Designing a nanobody against a Streptomyces CBS domain-containing protein

The site on this CBS domain-containing protein from Streptomyces posed a mixed chemical problem. Greasy helical side chains lay among glutamates and loops with exposed backbone, so a binder had to cover nonpolar surface without stranding polar groups. All structures and binding changes here came from computation, and none was checked by measurement.

Target: MDVPAAHIRADLPYRDIARVLAREQAGALPVVEAEDHVVGVVSESDLLAKVAFEASGHRPGPIGRLRERRLHGKARGETAADLMTSPAITVLPGATVAEAAWLAALSRLKRTPVTDREGRLVGVVRRDALLQALIRDDAGTRAQVEATCPSADRDAVQMAVHNGIVELTGRMPTATARRLLAEIERIADVIEVQNLLGPGT

Starting nanobody: QVQLQESGGGLVQAGGSLRLSCAASGSISKFLLTTWYRQAPGKQREWVATMYSDGRTRYASSVEGRFTLSRDNAKNTVYLQMNSLKPEDTAVYYCNLARISGEYWGQGTQVTVSS

In silico complex, binder last:
């Protein structure tokens, strides 16, 4: 399994789904098909609801309990694709923090699948990380970013911070700009730096 | 709050086409997800298609290639174009729009495909 994000193959048999969820310590995981296309989500709740539905349709008794213990072959006919909820809610890598956080809230997954535009699984993003980014104090981040700028260049540079994204505009000598960018990238609350600086006079 | 009204359902011969509409009482540009579901008699509600605010579309395998989502933000309306209809497409079709403040459902529109 070379995909870094945890997932369940669409053809994975029912019995193996619970083991994978427990191993990954996940209440739910994305289900993928060929070429890692995300097609749904399977959860512990989905599994429990399906098991409860089957149990209510099988009246338990001595023969029925023996049949349930021997239904390993029947579990092959019920796969992740059969049990999953569709659609899986996913985010694009280029989504804004706000858009990604709201999609993650709608998904109710702790880890929201990240896909390319073709729907192939390329990663996950943690819901708590997205929520923390939304709470982030842009004013405090801006003060830290402004503190890194040399006093000689401050009047020539504008610094804006929105949702942990730093935008630099204006003019600065190239070597000074490179050092400034490196320092800003080390600030913990900075997610991304957009360098729109032009060269100095 | 937003109210949704589905329309465009009806009786159609197999192989025919219908276009379902879901008209919203307010702007739809803020909805993150636009989804059609369907429910046939005696069956669980089934996902049909979803459109994201970023323009991505996803379709259930049973309808892919035959059904197309679109929307018109100026008219606050979402469309489901259904082509090459089959008897198994017979169901009540429901529109669902989701945004930060919650989900909104229509009352459904009946689609019946005769053989």
């Amino acid at each position: 399994m070379d995909v870094p994000a945890a997932h369940i193959r669409a053809d994975l048999p029912y019995r193996d789904i619970a083991r994978v969820l427990a191993r990954e310590q996940a209440g739910a995981l994305p289900v993928v098909e060929a070429e890692d296309h995300v097609v749904g989500v399977v959860s512990e709740s989905d599994l429990l609801a399906k098991v409860a539905f089957e149990a209510s349709g099988h009246r338990p008794g001595p023969i029925g309990r023996l049949r349930e213990r021997r239904l390993h072959g029947k579990a092959r006919g019920e796969t992740a694709a059969d049990l999953m909820t569709s659609p899986a809610i996913t985010v694009l890598p280029g989504a804004t923090v706000a858009e990604a956080a709201w999609l993650a809230a709608l998904s109710r997954l702790k880890r929201t699948p990240v896909t390319d535009r073709e729907g192939r699984l390329v990663g996950v993003v943690r819901r708590d990380a997205l929520l923390q980014a939304l709470i982030r104090d842009d004013a405090g981040t801006r003060a830290q970013v402004e503190a890194t700028c040399p006093s000689a260049d401050r009047d020539a540079v504008q610094m804006a911070v929105h949702n942990g994204i730093v935008e630099l505009t204006g003019r600065m000598p190239t070597a000074t700009a490179r050092r400034l960018l490196a320092e800003i990238e080390r600030i913990a609350d900075v997610i991304e730096v957009q360098n729109l600086l032009g060269p100095g006079t | 709050q937003v109210q949704l009204q589905e329309s465009g359902g009806g009786l159609v011969q197999a192989g025919g086409s219908l276009r379902l509409s879901c008209a919203a009482s307010g702007s739809i540009s803020k909805f993150l997800l636009t989804t059609w579901y369907r429910q046939a008699p005696g069956k669980q509600r089934e996902w049909v298609a979803t459109m994201y605010s970023d323009g991505r579309t996803r379709y259930a395998s049973s309808v892919e290639g035959r059904f197309t989502l679109s929307r018109d933000n100026a008219k606050n309306t979402v469309y489901l174009q259904m082509n090459s209809l089959k008897p198994e497409d017979t169901a009540v079709y429901y529109c669902n729009l989701a945004r930060i403040s919650g989900e909104y459902w229509g009352q459904g529109t009946q689609v019946t495909v005769s053989s």

Numbering is sequential along each chain, with no antibody scheme. Mutations always refer to the binder. At the start, its CDR1 and CDR3 met the helix bearing target W102, L103 and L106, while CDR2 and framework W47 lay along the target loop from S86 to L92.

The first design was S53Q/R99H/I100V. In CDR2, S53 had hydrogen-bonded to target E99, while in CDR3, R99 grazed target L106 and I100 rested on W102. Due to these mutations, the predicted interaction was badly undermined. No reliable pose emerged, perhaps because glutamine overshot the bond and valine covered less tryptophan.

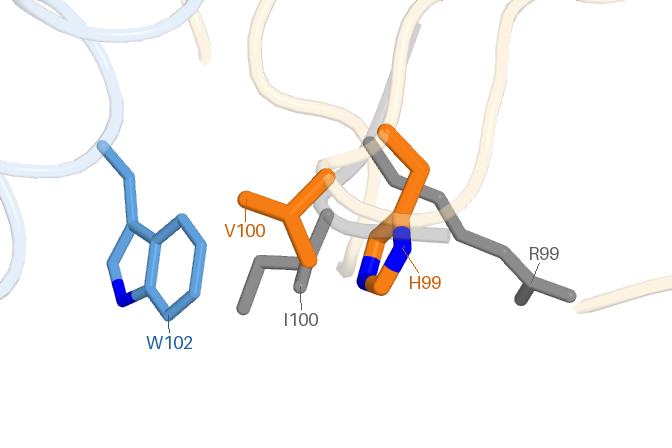
I100V and R99H near target W102, overlaid on the earlier pose, with old side chains gray, new ones orange and target residues blue. In every panel, a dashed line is a polar contact in that particular model; the text follows the consensus of the predictions, so the two can differ.

Next came I28V/L32T/D54S. In CDR1, I28 had no steady partner and L32 lay against target W102. D54, in CDR2, touched target L92, bonded through its backbone to R117 and sat near the like-charged E99. When these were applied, predicted binding went down sharply. The model could not place the binder, leaving the cause unresolved.

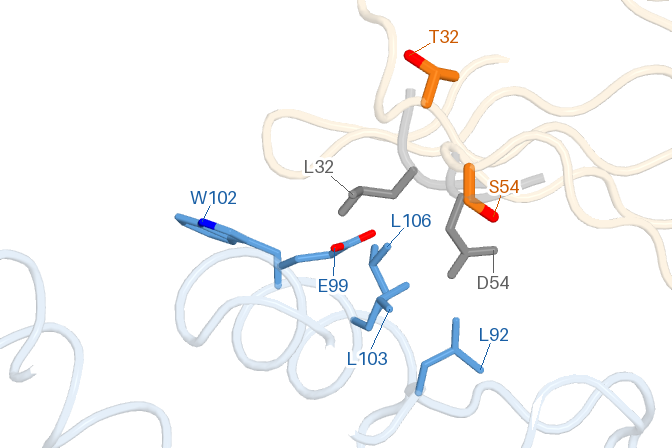
D54S and L32T overlaid near target L92, E99 and W102.

L33F/Y52T/R99I changed L33, nestled against target I89, L103 and L106, and the lightly engaged R99. It also replaced Y52, which lay on target L103 and hydrogen-bonded to the backbone of A88 and T90. With these applied, expected binding was greatly reduced and the pose uncertain. Threonine probably could not span the tyrosine's reach.

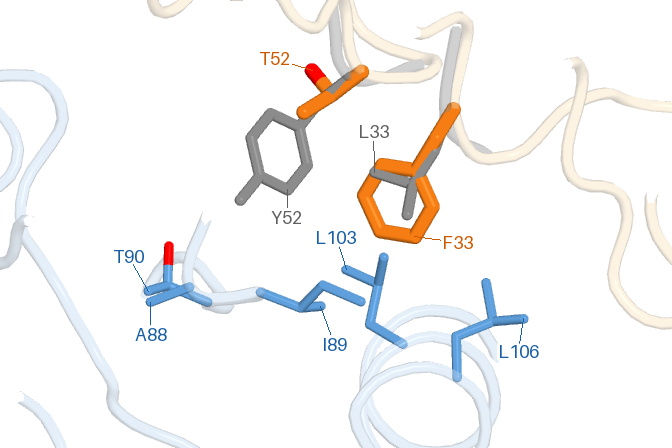
L33F and Y52T overlaid near target I89, T90 and L103.

Consider D54F/R56L/I100D. Besides D54 and I100, it altered R56 in CDR2, which leaned on target L92 and bonded to both the backbone and side chain of T90. It hurt predicted binding severely, leaving no dependable pose. Leucine cannot make those bonds, and aspartate likely suited the tryptophan face poorly.

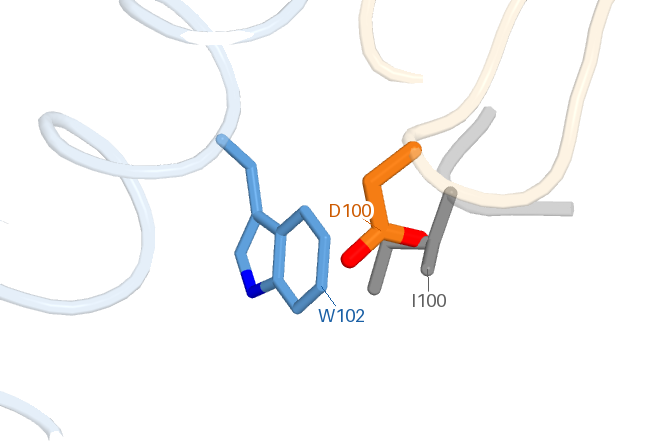
I100D overlaid near target W102.

L32I/Y52M/S53R replaced the residues meeting target W102, the T90 loop and E99, respectively. The computed verdict was much reduced binding, with no settled placement. Methionine lacks the tyrosine hydroxyl, which may have outweighed any attraction between the new arginine and target E99.

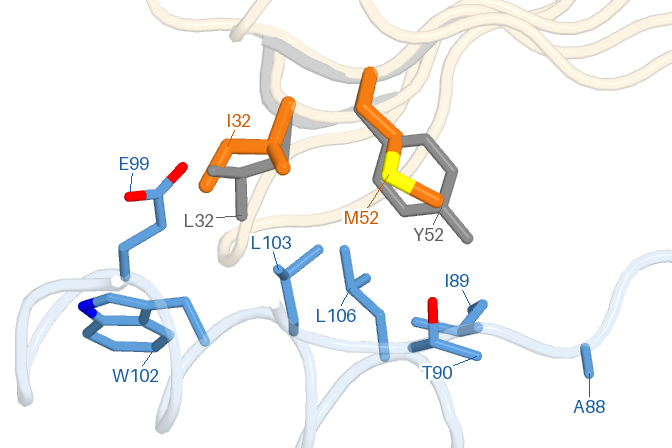
Y52M and L32I overlaid near target T90, W102 and L103.

T50Y/D54I/G55S stayed within CDR2, where T50 brushed target P87, D54 touched L92 and G55 skimmed R117. These mutations heavily undermined the modelled interaction. Without a credible pose, crowding by tyrosine or loss of glycine's flexibility could only be guessed at.

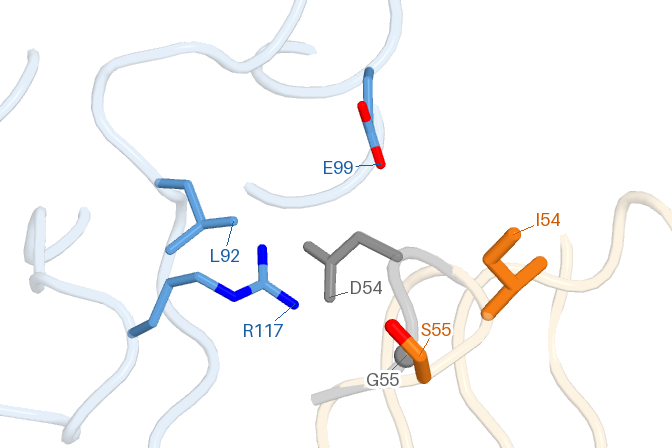
D54I and G55S overlaid near target L92, E99 and R117.

T50L/Y52D changed the light contact with target P87 and the tyrosine bridging loop and helix. With this pair introduced, predicted binding went far down and the pose became unreliable. A short carboxylate seemed a poor substitute for a ring against target L103.

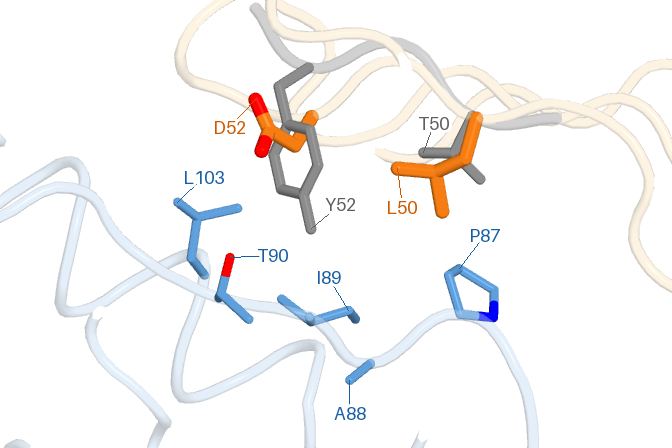
Y52D and T50L overlaid near target P87, T90 and L103.

R56K/I100V made conservative swaps at the contacts with target T90 and W102. Binding was nonetheless predicted to be much reduced, with no trustworthy pose. Lysine kept the charge, so either the guanidinium's bonding geometry or isoleucine's extra carbon may have mattered.

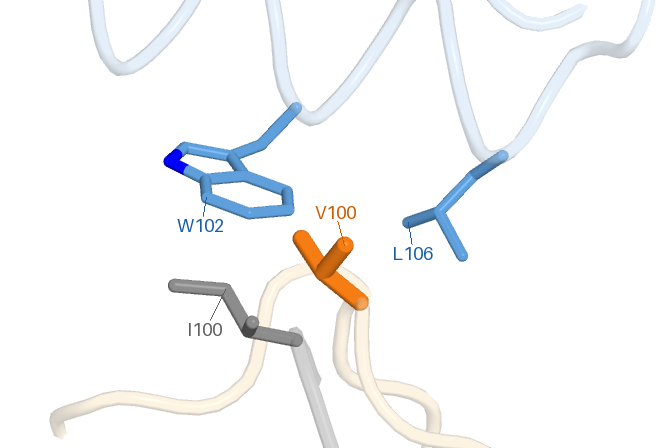
I100V overlaid near target W102 and L106.

Now take L32T/A98Q. L32 had rested on target W102, and binder A98, in CDR3, just reached target L106. The pair helped predicted binding and became the running best. T32 only grazed W102, and Q98 lightly met W102 and L106. Elsewhere, binder L33 left target L103, but K30 bonded to the backbone of target I187, and F31 settled onto target A98 and E99. The gain plausibly came from CDR1 reseating, though neither mutation could be credited alone.

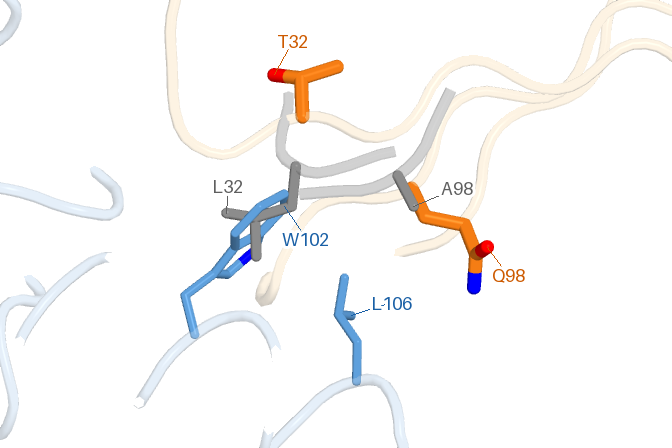
L32T and A98Q near target W102 and L106, with the old binder laid onto the new pose.

On that background came L33V/R99H. L33 now touched target I89, W102 and L106, and R99 formed a salt bridge with target E192. The verdict was essentially unchanged predicted binding, so the running best stood. V33 kept W102 and L106, H99 skimmed W102, and binder F31 lost target V190. The salt bridge and the I89 contact were apparently dispensable.

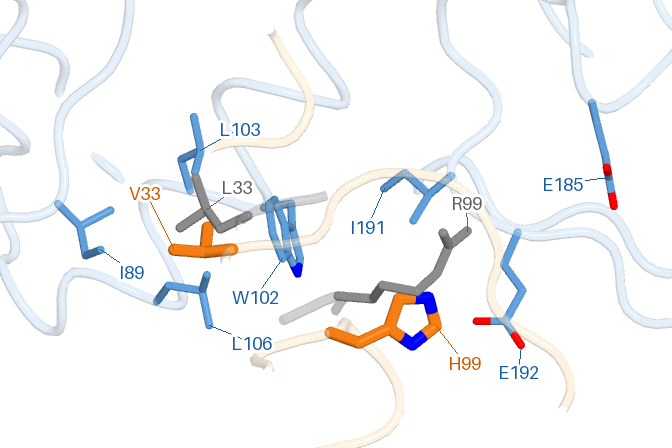
L33V and R99H near target I89, W102, L106 and E192.

L33V/Y52N/R56V combined the same trimming of L33 with changes to both residues bonding to target T90. Due to this set, the predicted interaction was deeply undermined and no firm pose remained. Since L33V had just been tolerated, suspicion fell on the CDR2 pair.

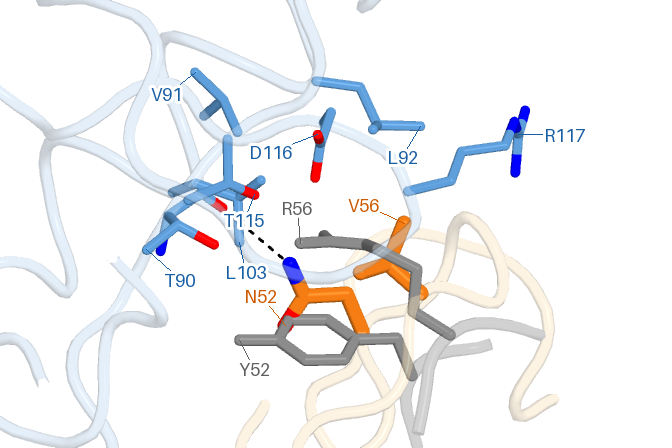
R56V and Y52N near target T90, L92 and L103.

F31Y/L33G/R56G altered F31, by now lodged among target A98, E99, W102, V190 and I191, along with L33 on the helix and R56 on the loop. Once these were applied, expected binding plunged and the binder could not be placed reliably. The glycines probably left gaps, obscuring any effect of the added hydroxyl.

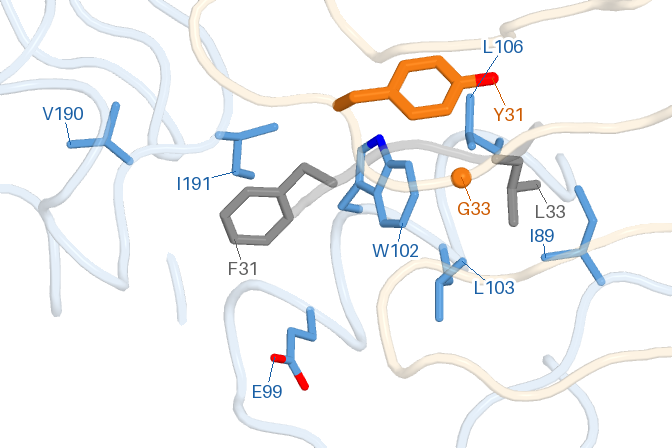
F31Y and L33G overlaid near target W102, L106 and I191.

F31I/R56T/R58Y again changed F31 and R56, plus R58 in CDR2, which bonded to the backbone of target D116 and R117. With these applied, modelled binding was far weaker and the pose undetermined. Losing both arginines likely stripped CDR2 of important hydrogen bond donors.

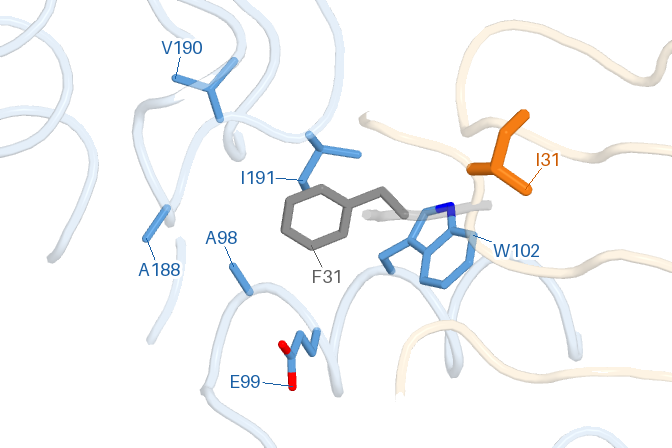
F31I overlaid near target E99, W102 and I191.

Consider next L33V/D54S/R99V. L33 lay on target I89, W102 and L106, D54 now only brushed L92 and R117, and R99 paired with E192. The set helped predicted binding and became the running best. V33 held W102 and L106, S54 grazed target E99, and V99 skimmed W102. Binder T35 and Y37 closed onto target P87, while F31 lost V190.

As L33V/R99H had been neutral, the gain probably involved V99 or removal of an acid near target E99. L32T and D54S had both appeared in the poorly rated I28V/L32T/D54S, so their companions evidently mattered.

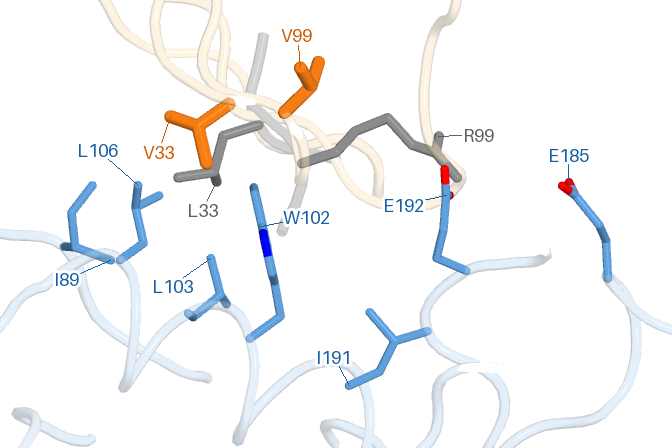
L33V and R99V near target I89, W102, L106 and E192.

From there, S29P/Y52K/I100R changed S29, a CDR1 residue grazing target E192, Y52 on T90 and L103, and I100, now against W102, I191 and E192. The computed verdict was greatly reduced binding, without a convincing pose. Charged side chains presumably fitted these largely nonpolar contacts badly, even with a glutamate nearby.

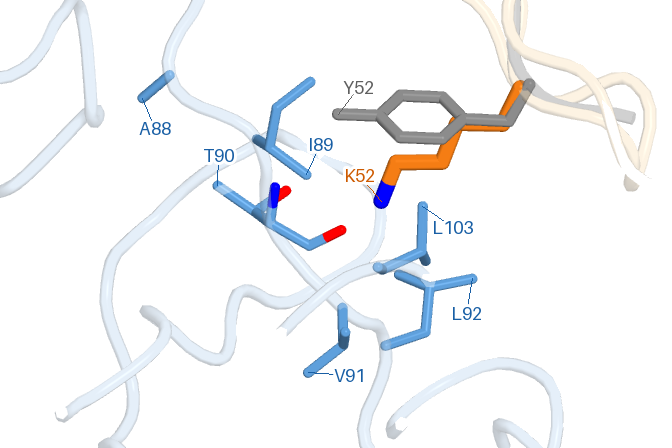
Y52K overlaid near target T90 and L103.

T35S/Y52D/R56I altered the CDR1 contact with target P87 and both partners of T90. These mutations strongly undermined the predicted interaction, although a pose survived. S35 and D52 had no steady contacts, binder Y37 left P87, and I56 lay on target L92 and R117 without bonding to T90. New bonds from binder S54 to target E99 and binder R58 to T90 apparently could not compensate.

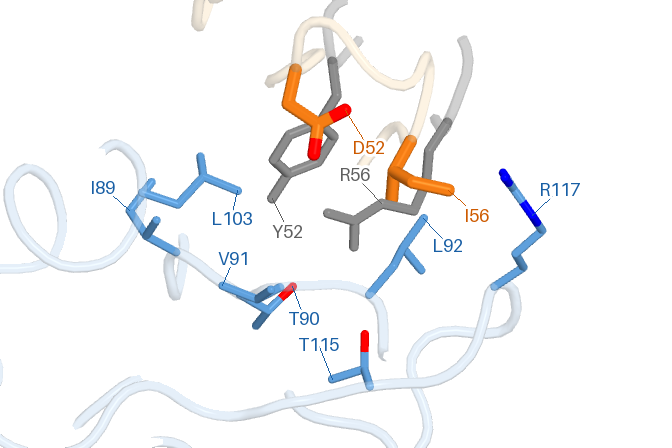
R56I and Y52D near target T90, L92, L103 and R117.

F31G/Y52F/V99W changed F31, on target A98, E99, W102 and I191, Y52, on T90 and L103, and V99, barely at W102. When these were introduced, predicted binding dropped steeply and no pose was dependable. Losing the F31 ring, losing the tyrosine hydroxyl and adding bulk were all plausible causes.

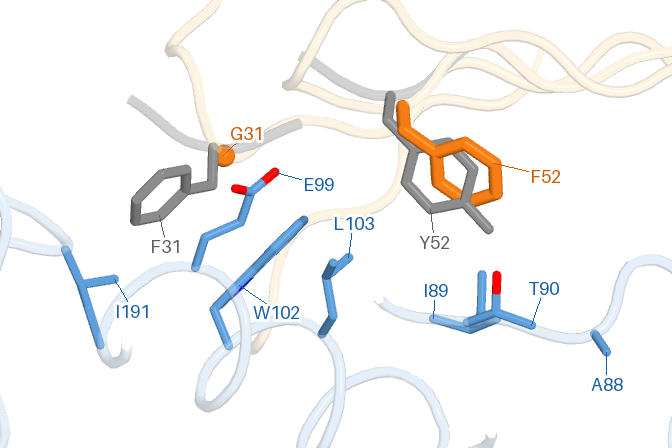
F31G and Y52F overlaid near target T90, W102 and L103.

F31N/Y52T exchanged the aromatic rings against target W102 and L103 for small polar groups. Expected binding was heavily reduced, and the placement was unresolved. Neither replacement was likely to cover the same nonpolar surface.

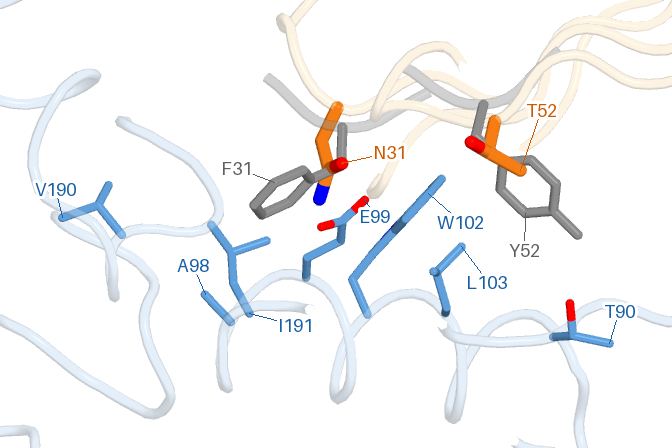
F31N and Y52T overlaid near target T90, W102, L103 and I191.

The overall best carried L32T/L33V/D54S/A98Q/R99V. It was predicted to bind far better than the start, with moderate confidence in its interface.

Its sequence: QVQLQESGGGLVQAGGSLRLSCAASGSISKFTVTTWYRQAPGKQREWVATMYSSGRTRYASSVEGRFTLSRDNAKNTVYLQMNSLKPEDTAVYYCNLQVISGEYWGQGTQVTVSS

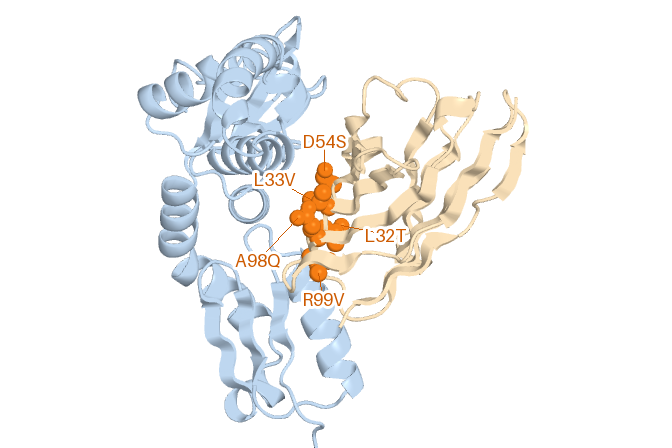
The final complex, with the target pale blue, the binder pale orange and side chains differing from the start as orange spheres.

The predictions favored nonpolar cover around target W102, L106 and I191, supplied by binder F31, V33 and I100, with Q98 also against L106. Along the target loop, they favored Y52 and R56, which combined packing on L103 and L92 with hydrogen bonds to T90. Binder T35, Y37 and W47 covered target P87, and K30 bonded to the backbone of target E185, I187 and V190.

Smaller side chains suited binder positions 32, 33, 54 and 99 in the right combination, and the salt bridge to target E192 was not required. The predictions argued against replacing binder F31, Y52, R56 or I100, even conservatively, though each was only ever mutated alongside other residues. What they favored most consistently was keeping those rings and hydrogen bond donors, and keeping new charges off the nonpolar contacts.